# Shaping a minibinder against an FMN reductase

The target is an FMN reductase from Beutenbergiaceae, or possibly one domain of it. Its site combines loops and helix segments, with several basic side chains and exposed backbone.

Target sequence: MSVVVLSGNPRVGSRTSAVALELARALVAAGVPGGAGDPAGDGEIVAVELADLAGEVLTGGAATTAAREVVAGASLLVVATPVYKGAYTGLLKAFLDTYAEGELGGVPTVALVIAGKDGHLHAGETHLRPVLLEVGAALPAPALALPQRLVGEHAGVLEEWVGRYGALLTASSRAVTSPVAVPA

Starting binder, 66 residues: NEIIEEIKRKMDSPPDFGEFFEDYFVDVRDALKAAGIDKNSPERKRIMDEHEELYDRKYDEYERRQ

In silico complex, binder last:
């Protein structure tokens, strides 16, 4: 099982993807298990960029099927999106719509939104969380909401959030990575 | 100054859908660093405040057209 970053930004290599990777790395450093070790230090984090799938997500292609399996197999999932129309990108919604109700099976998930204005900072909680819950994600921590104007100087925001919720995410991820089977 | 004018030109003719707004403050901060403007100076604060006001106005215009 791997830590997976899912970016809903329609731009490959976006600031959304970069921030999500930084958050995932900070969570691994805080104790979230990353699966099999990699000498490179971040080989345990898999990035799924939905921009790469924009041409096939609605019709169901092999790359979309593979991405669905990677996301569903995560030990921790970071779902990151710019706030479009007060919520999230249509591209992210199209990908999430490929899952049946409950299909993610309780994958521990962090919602990360980057909002162009402060009035949209609630979008992770009010709009993204309900969709993620419907497809079966578990969201033990509040969404991380990052104002766009802080991107590039956001390290303190990530550090504070991980300080508050990192232990909770670590426990949640350990529960799915190495579930305790106690014989009756 | 020249840094501000370049960024303002981009805002008048953004190259693509939403992409410029994602890079805006990163570009401003990179330009200020390249210009040697001290991180905590009153000059940097004034420039950043001006750009926040400009960004908010342009972002609202963009949202109304979407």
């Amino acid at each position: 099982m791997s830590v997976v970053v899912l970016s809903g930004n329609p731009r490959v290599g976006s600031r959304t993807s970069a921030v999500a990777l930084e958050l995932a790395r900070a969570l691994v450093a805080a104790g979230v298990p990353g699966g099999a070790g990699d000498p490179a230090g971040d080989g345990e984090i898999v990035a799924v960029e939905l921009a790469d799938l924009a041409g096939e997500v609605l019709t169901g292609g092999a790359a979309t099927t593979a991405a669905r399996e990677v996301v569903a197999g995560a030990s921790l999932l970071v779902v990151a999106t710019p706030v479009y129309k007060g919520a999230y990108t249509g591209l992210l919604k199209a990908f999430l719509d490929t899952y049946a109700e409950g299909e993610l099976g309780g994958v521990p998930t962090v919602a990360l939104v980057i909002a162009g204005k402060d009035g949209h900072l609630h979008a992770g909680e009010t709009h993204l969380r309900p969709v993620l819950l419907e497809v079966g994600a578990a969201l033990p921590a509040p969404a991380l909401a990052l104002p766009q104007r802080l991107v590039g100087e956001h390290a303190g925001v990530l550090e504070e959030w991980v300080g508050r919720y990192g232990a909770l995410l670590t426990a949640s991820s350990r529960a799915v990575t190495s579930p305790v089977a106690v014989p009756a | 100054n020249e840094i501000i004018e370049e960024i303002k030109r981009k805002m008048d003719s953004p190259p693509d859908f939403g992409e410029f707004f994602e890079d805006y403050f990163v570009d401003v901060r990179d330009a200020l660093k390249a210009a040697g403007i001290d991180k905590n100076s009153p000059e940097r604060k004034r420039i950043m405040d001006e750009h926040e006001e400009l960004y908010d106005r342009k972002y609202d215009e963009y949202e109304r057209r979407q």

The structures here are computed, and every outcome reflects a predicted interface rather than a measured affinity. Each round mutates the working design, the best binder so far, and is judged against it. The start has no reliable pose on the target.

## The binder's second and third helices

What do E19K in helix 2, and Y59P and E63T in helix 3, do in round 1?

Prediction: The effect is negative. These mutations reverse one charge, remove another and put a proline in a helix. With no reliable pose before or after, contacts cannot explain the result.

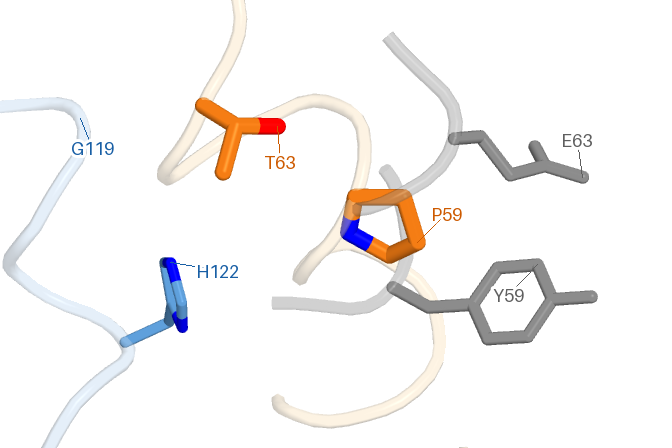
E63T and Y59P near target G119 and H122, with the old binder overlaid on the new pose; in close-ups, old side chains are gray, new ones orange and target residues blue. These views use one predicted model apiece and draw its polar contacts as dashes; the text counts only contacts that most of the models share.

How does round 2 fare with R29Y in helix 2 and Q66D at the tail?

Prediction: This pair has a negative effect. The binder trades a positive charge for a ring and gains an acid, but its placement remains uncertain.

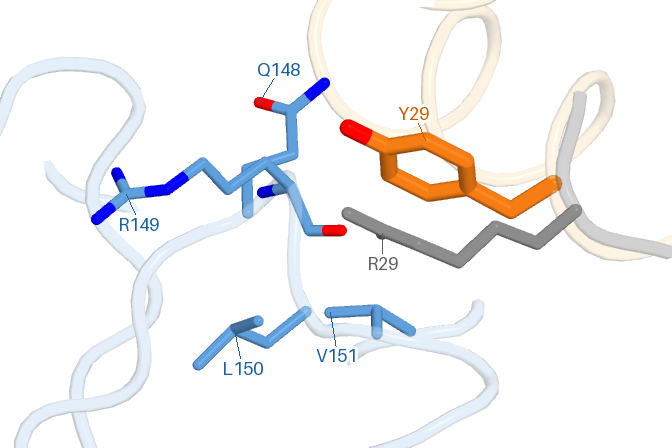
R29Y near target Q148 to V151, with the old binder overlaid on the new pose.

What about R29K, Y59T and Q66K in round 3?

Prediction: Negative. Lysine preserves the charge at 29 and threonine removes the ring at 59, yet no dependable pose emerges. The start remains the working design.

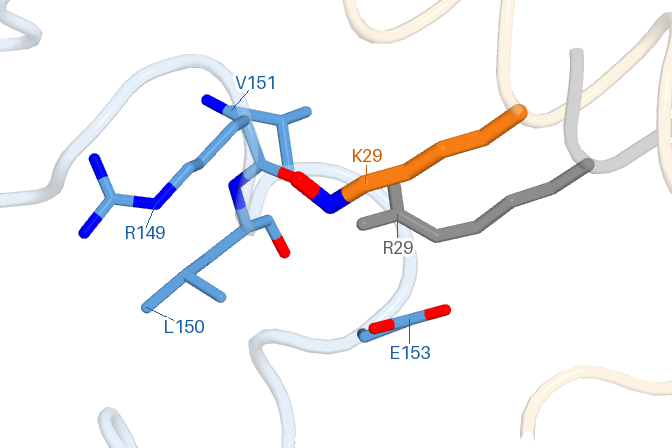
R29K beside target R149, L150, V151 and E153.

What follows from G18R and F21E, both in helix 2, in round 4?

Prediction: The effect is strongly positive, and both mutations are carried forward. A credible pose appears, with binder R18 lying against target Y84 and binder E21 grazing target Q148. Arginine offers an aromatic ring a long, flat surface that glycine lacks, though either mutation could be responsible.

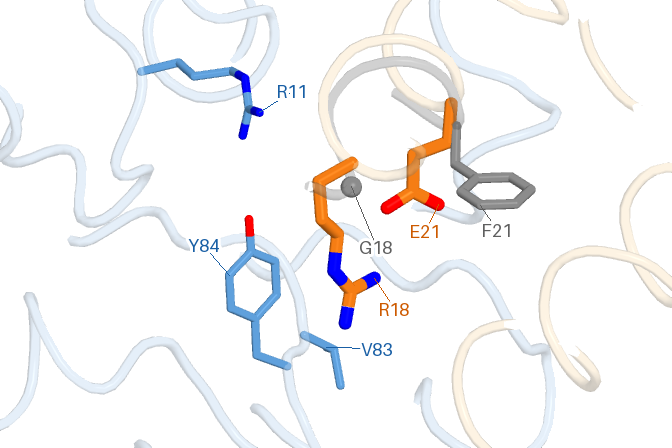
G18R and F21E with target R11, V83 and Y84.

## Around target R15, R149 and V151

In round 5, what comes of R29Q and E63L?

Prediction: A strongly negative effect. In the working design, binder R29 hydrogen-bonds to the backbone of target R149 and V151 and forms a salt bridge with target E153. Binder E63 pairs with target K85. Neither replacement is charged, which may be why the pose becomes unreliable.

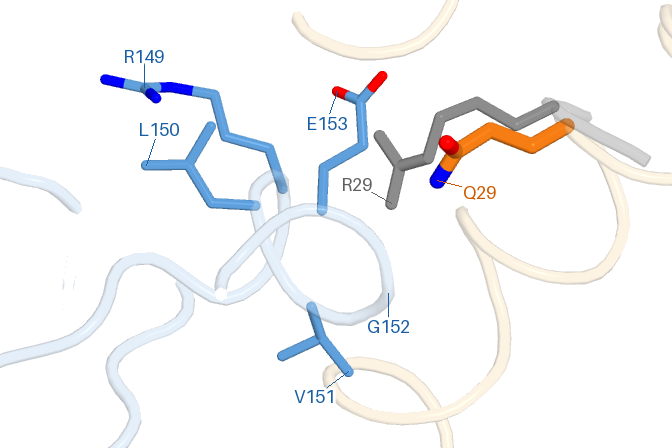
R29Q near target R149 to E153, with the variant overlaid on the earlier pose.

Where do V26G in helix 2, and E52I and Y55H in helix 3, leave round 6?

Prediction: On the negative side. Binder V26 rests against target R15 and V151, which glycine hardly reaches. Binder H55 keeps the tyrosine's contact with target G116 but loses target Q148. Position 52 still meets target R149, and binder R29 gains target L150. Thinner packing at 26 and 55 is a plausible cost.

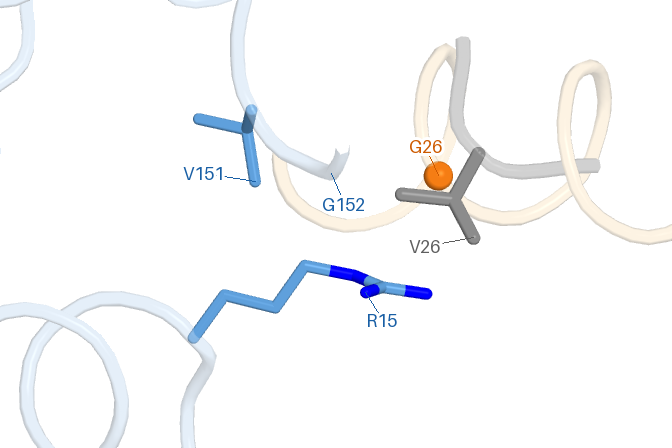
V26G beside target R15, V151 and G152.

Round 7 combines D16E, in the loop before helix 2, with E52P and Y55F. What happens?

Prediction: The combination is strongly negative, and no trustworthy pose remains. Binder D16 has no steady partner beforehand, while E52 touches target R149 and Y55 touches target G116 and Q148. Proline may distort helix 3, so the loss of the tyrosine hydroxyl cannot be judged separately.

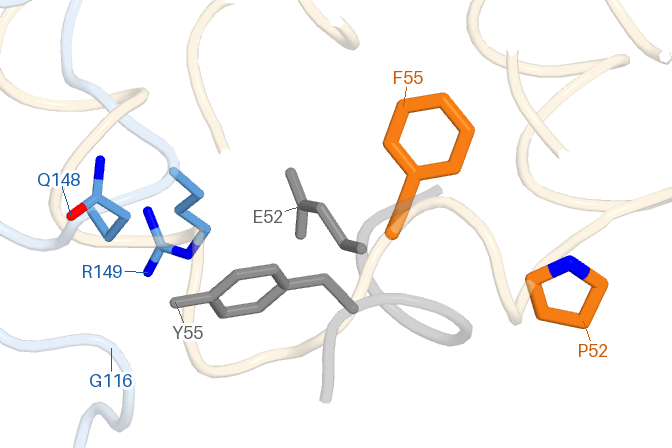
Y55F and E52P near target G116, Q148 and R149, with the variant overlaid on the earlier pose.

How do R18N and V26F perform in round 8?

Prediction: Their effect is strongly negative. The pose becomes uncertain. Asparagine may be too short to cover target Y84 as arginine does, and phenylalanine may crowd the space valine fills beside target R15 and V151.

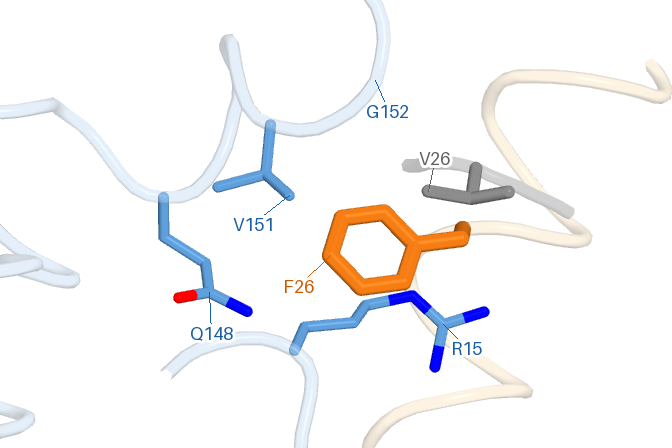
V26F with target R15, Q148, V151 and G152.

What do F25L and Y59K bring in round 9?

Prediction: They bring a strongly negative change, with no reliable placement. Binder F25 had leaned on target R149, and binder Y59 on target G116 and K117. Both rings probably supply broad packing surfaces, and a lysine at 59 could also repel target K117.

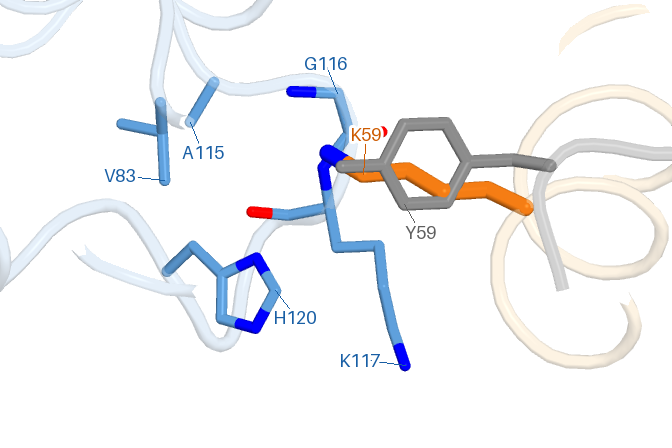
Y59K near target G116, K117 and H120, with the variant overlaid on the earlier pose.

And round 10, with E22M, F25Y and V26Y along helix 2?

Prediction: The effect is strongly negative. Binder E22 had hydrogen-bonded to target N9 and to the backbone of target R15, which methionine is poorly equipped to do. The tyrosines add bulk where the binder meets target R149, R15 and V151. Any of these could explain why the pose is no longer dependable.

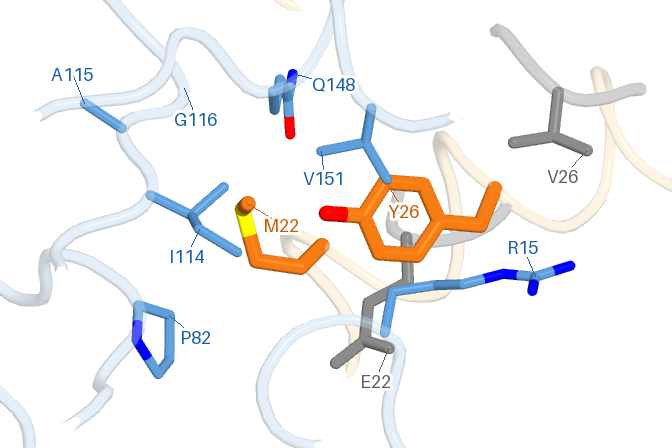
E22M and V26Y with target residues including R15, Q148 and V151.

## The binder's periphery

Round 11 pairs I3Q in helix 1 with H51F in helix 3. What is the result?

Prediction: A positive effect, so both join the working design. Neither position touches the target steadily, before or after, and binder E52 loses its contact with target R149. The contacts do not account for the gain.

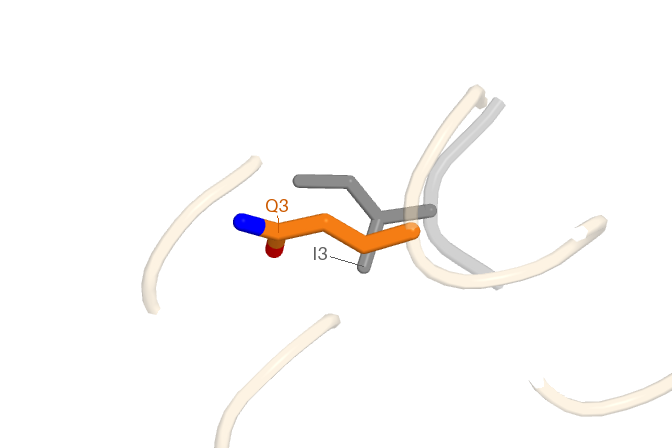
I3Q, with no target residue close enough to draw.

What do I7V and D12E in helix 1, with P14A in the following loop, do in round 12?

Prediction: Together they are positive, and all are kept. None has a steady target partner, but nearby contacts change hands. The salt bridge to target R11 passes from binder E22 to D16, and a backbone hydrogen bond to target Q148 passes from binder E22 to E21. Replacing the proline might let the loop settle differently.

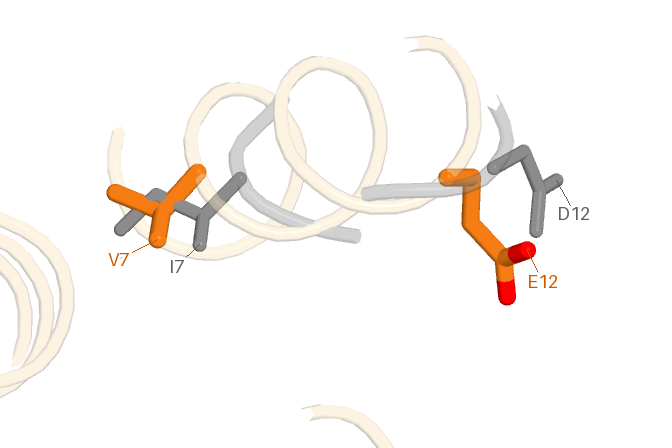
I7V and D12E, with no target residue near enough to show.

How does round 13 go, with E6K in helix 1 and F20V and L32A in helix 2?

Prediction: The effect is positive, and this becomes the working design. One charge reverses and two hydrophobic side chains shrink, all without steady target contact before or after. The interface offers no explanation.

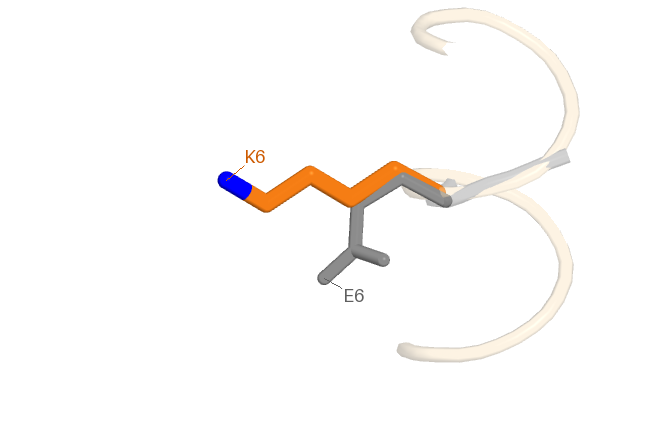
E6K, with no target residue within drawing range.

## From target N9 and Y84 to Q148

What is the effect of R18I and F25Y in round 14?

Prediction: Strongly negative. Isoleucine only brushes target Y84, where arginine had packed. Binder Y25 keeps the phenylalanine's contacts with target Q148 and R149, while binder E22 loses target S14. As with asparagine earlier, shorter reach at 18 is a likely factor, although the added hydroxyl at 25 may also matter.

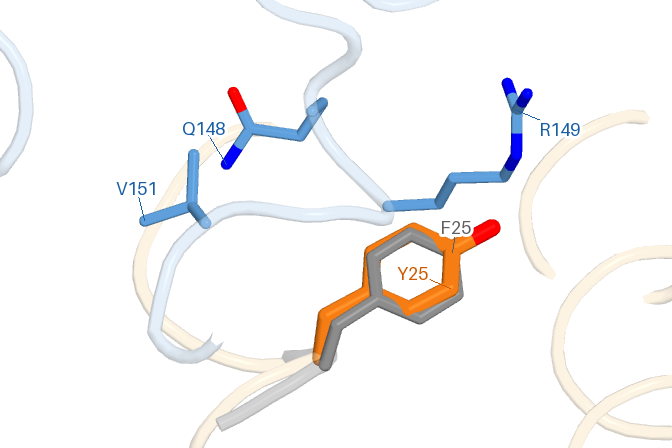
F25Y beside target Q148, R149 and V151.

In round 15, how do the neighbors E22G and D23E fare?

Prediction: The pair has a strongly negative effect. Glycine gives up the glutamate's contacts with target N9, S14 and R15, making only a backbone hydrogen bond to target Q148. Binder E23 retains the salt bridge to target R15 and adds packing there. Elsewhere, binder E21 and Y55 lose target Q148, and binder V26 loses target R15. New contacts from binder E52 to target R149, and binder Q66 to target K85, apparently fail to compensate.

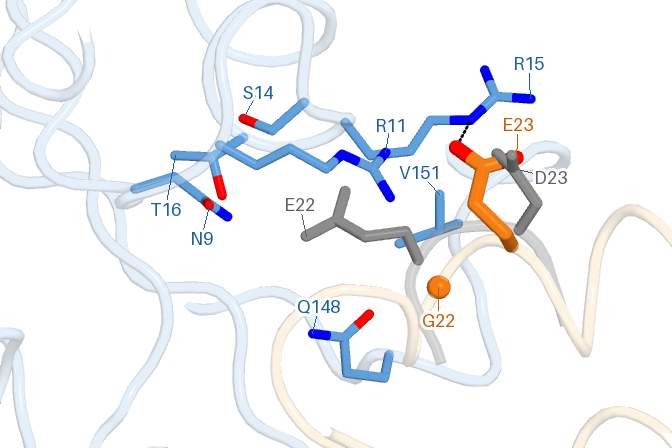
E22G and D23E with target residues including N9, S14, R15 and Q148.

What about E22T and Y59D in round 16?

Prediction: Here the effect is strongly negative, and the pose turns unreliable. Threonine can hydrogen-bond but probably cannot span the glutamate's distance to target N9 and R15. Aspartate might attract target K117, yet it lacks the ring that covered that residue and target G116.

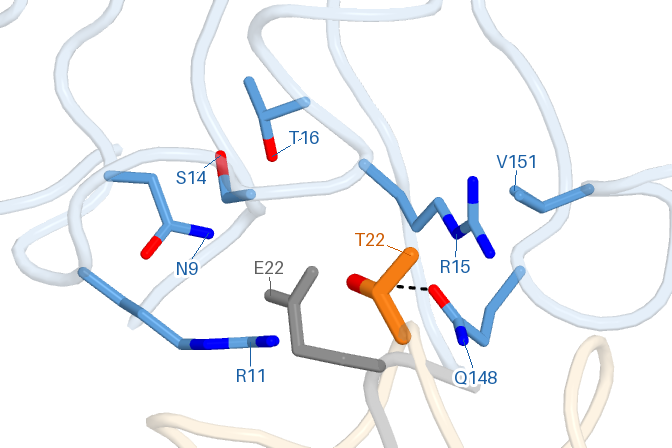
E22T near target N9, R11, S14 and R15.

Round 17 introduces E19Y and E21Y into helix 2. What follows?

Prediction: A strongly negative effect. Position 19 still only grazes target R11. Binder Y21 keeps the backbone bond to target Q148, packs against target P82, Y84 and I114 to G116, and hydrogen-bonds to the backbone of target V83 and G116. However, the pose shifts. Binder E22 loses target N9 and S14, gains target Q148, and takes over target R11 from binder D16. The ring's new contacts seem to displace a better arrangement.

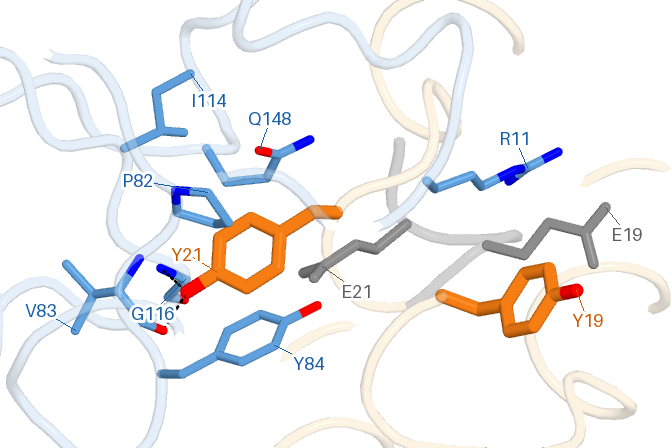
E21Y and E19Y with target residues including R11, V83, Y84, G116 and Q148.

What do Y55R and Q66M do in round 18?

Prediction: Their effect is strongly negative, leaving no credible pose. Binder Q66 had scarcely touched target K85, whereas binder Y55 had packed against target G116 and Q148. Losing that ring and adding positive charge near a basic site is the likelier cause.

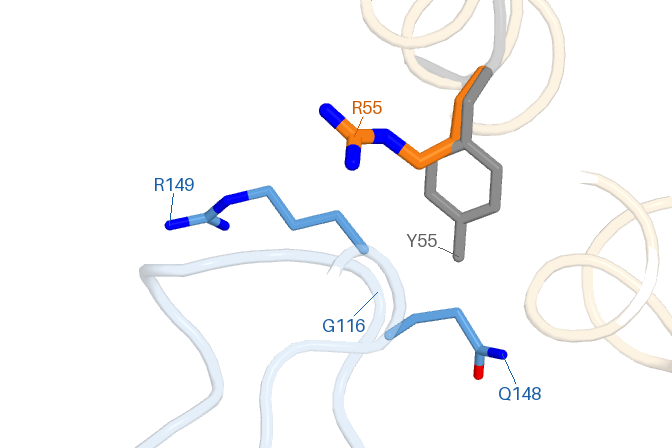
Y55R near target G116, Q148 and R149, with the variant overlaid on the earlier pose.

## What this target wants

The best design comes from round 13 and carries I3Q, E6K, I7V, D12E, P14A, G18R, F20V, F21E, L32A and H51F. Its interface is confidently modelled, and the predicted effect relative to the start is strongly positive.

Final binder: NEQIEKVKRKMESAPDFREVEEDYFVDVRDAAKAAGIDKNSPERKRIMDEFEELYDRKYDEYERRQ

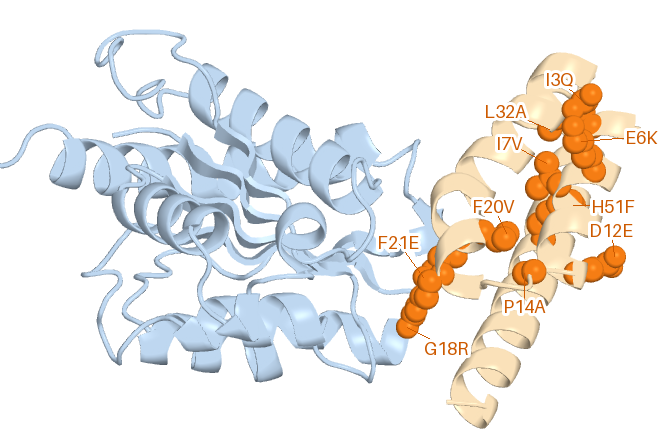
The final complex, with the target pale blue, the binder pale orange and side chains that differ from the start as orange spheres.

Because mutations always come in groups, preferences at single positions are inferences. The predictions favor an interface carried by helix 2, with a long arginine at 18 against target Y84 and a glutamate at 22 reaching target N9 and R15. They favor phenylalanine at 25 on target Q148 and R149, a compact valine at 26 against target R15 and V151, and arginine at 29 for target E153 and the nearby backbone.

On helix 3, the favored design has tyrosines at 55 and 59 covering target G116, Q148 and K117. Its acids at 16, 23 and 60 pair with target R11, R15 and K117, respectively.

The predictions disfavor shortening 18 or 22, aromatic bulk at 21 or 26, replacing the helix 3 tyrosines, and proline within that helix. Positions away from the target are worth varying, but extra contacts that shift the pose need not help.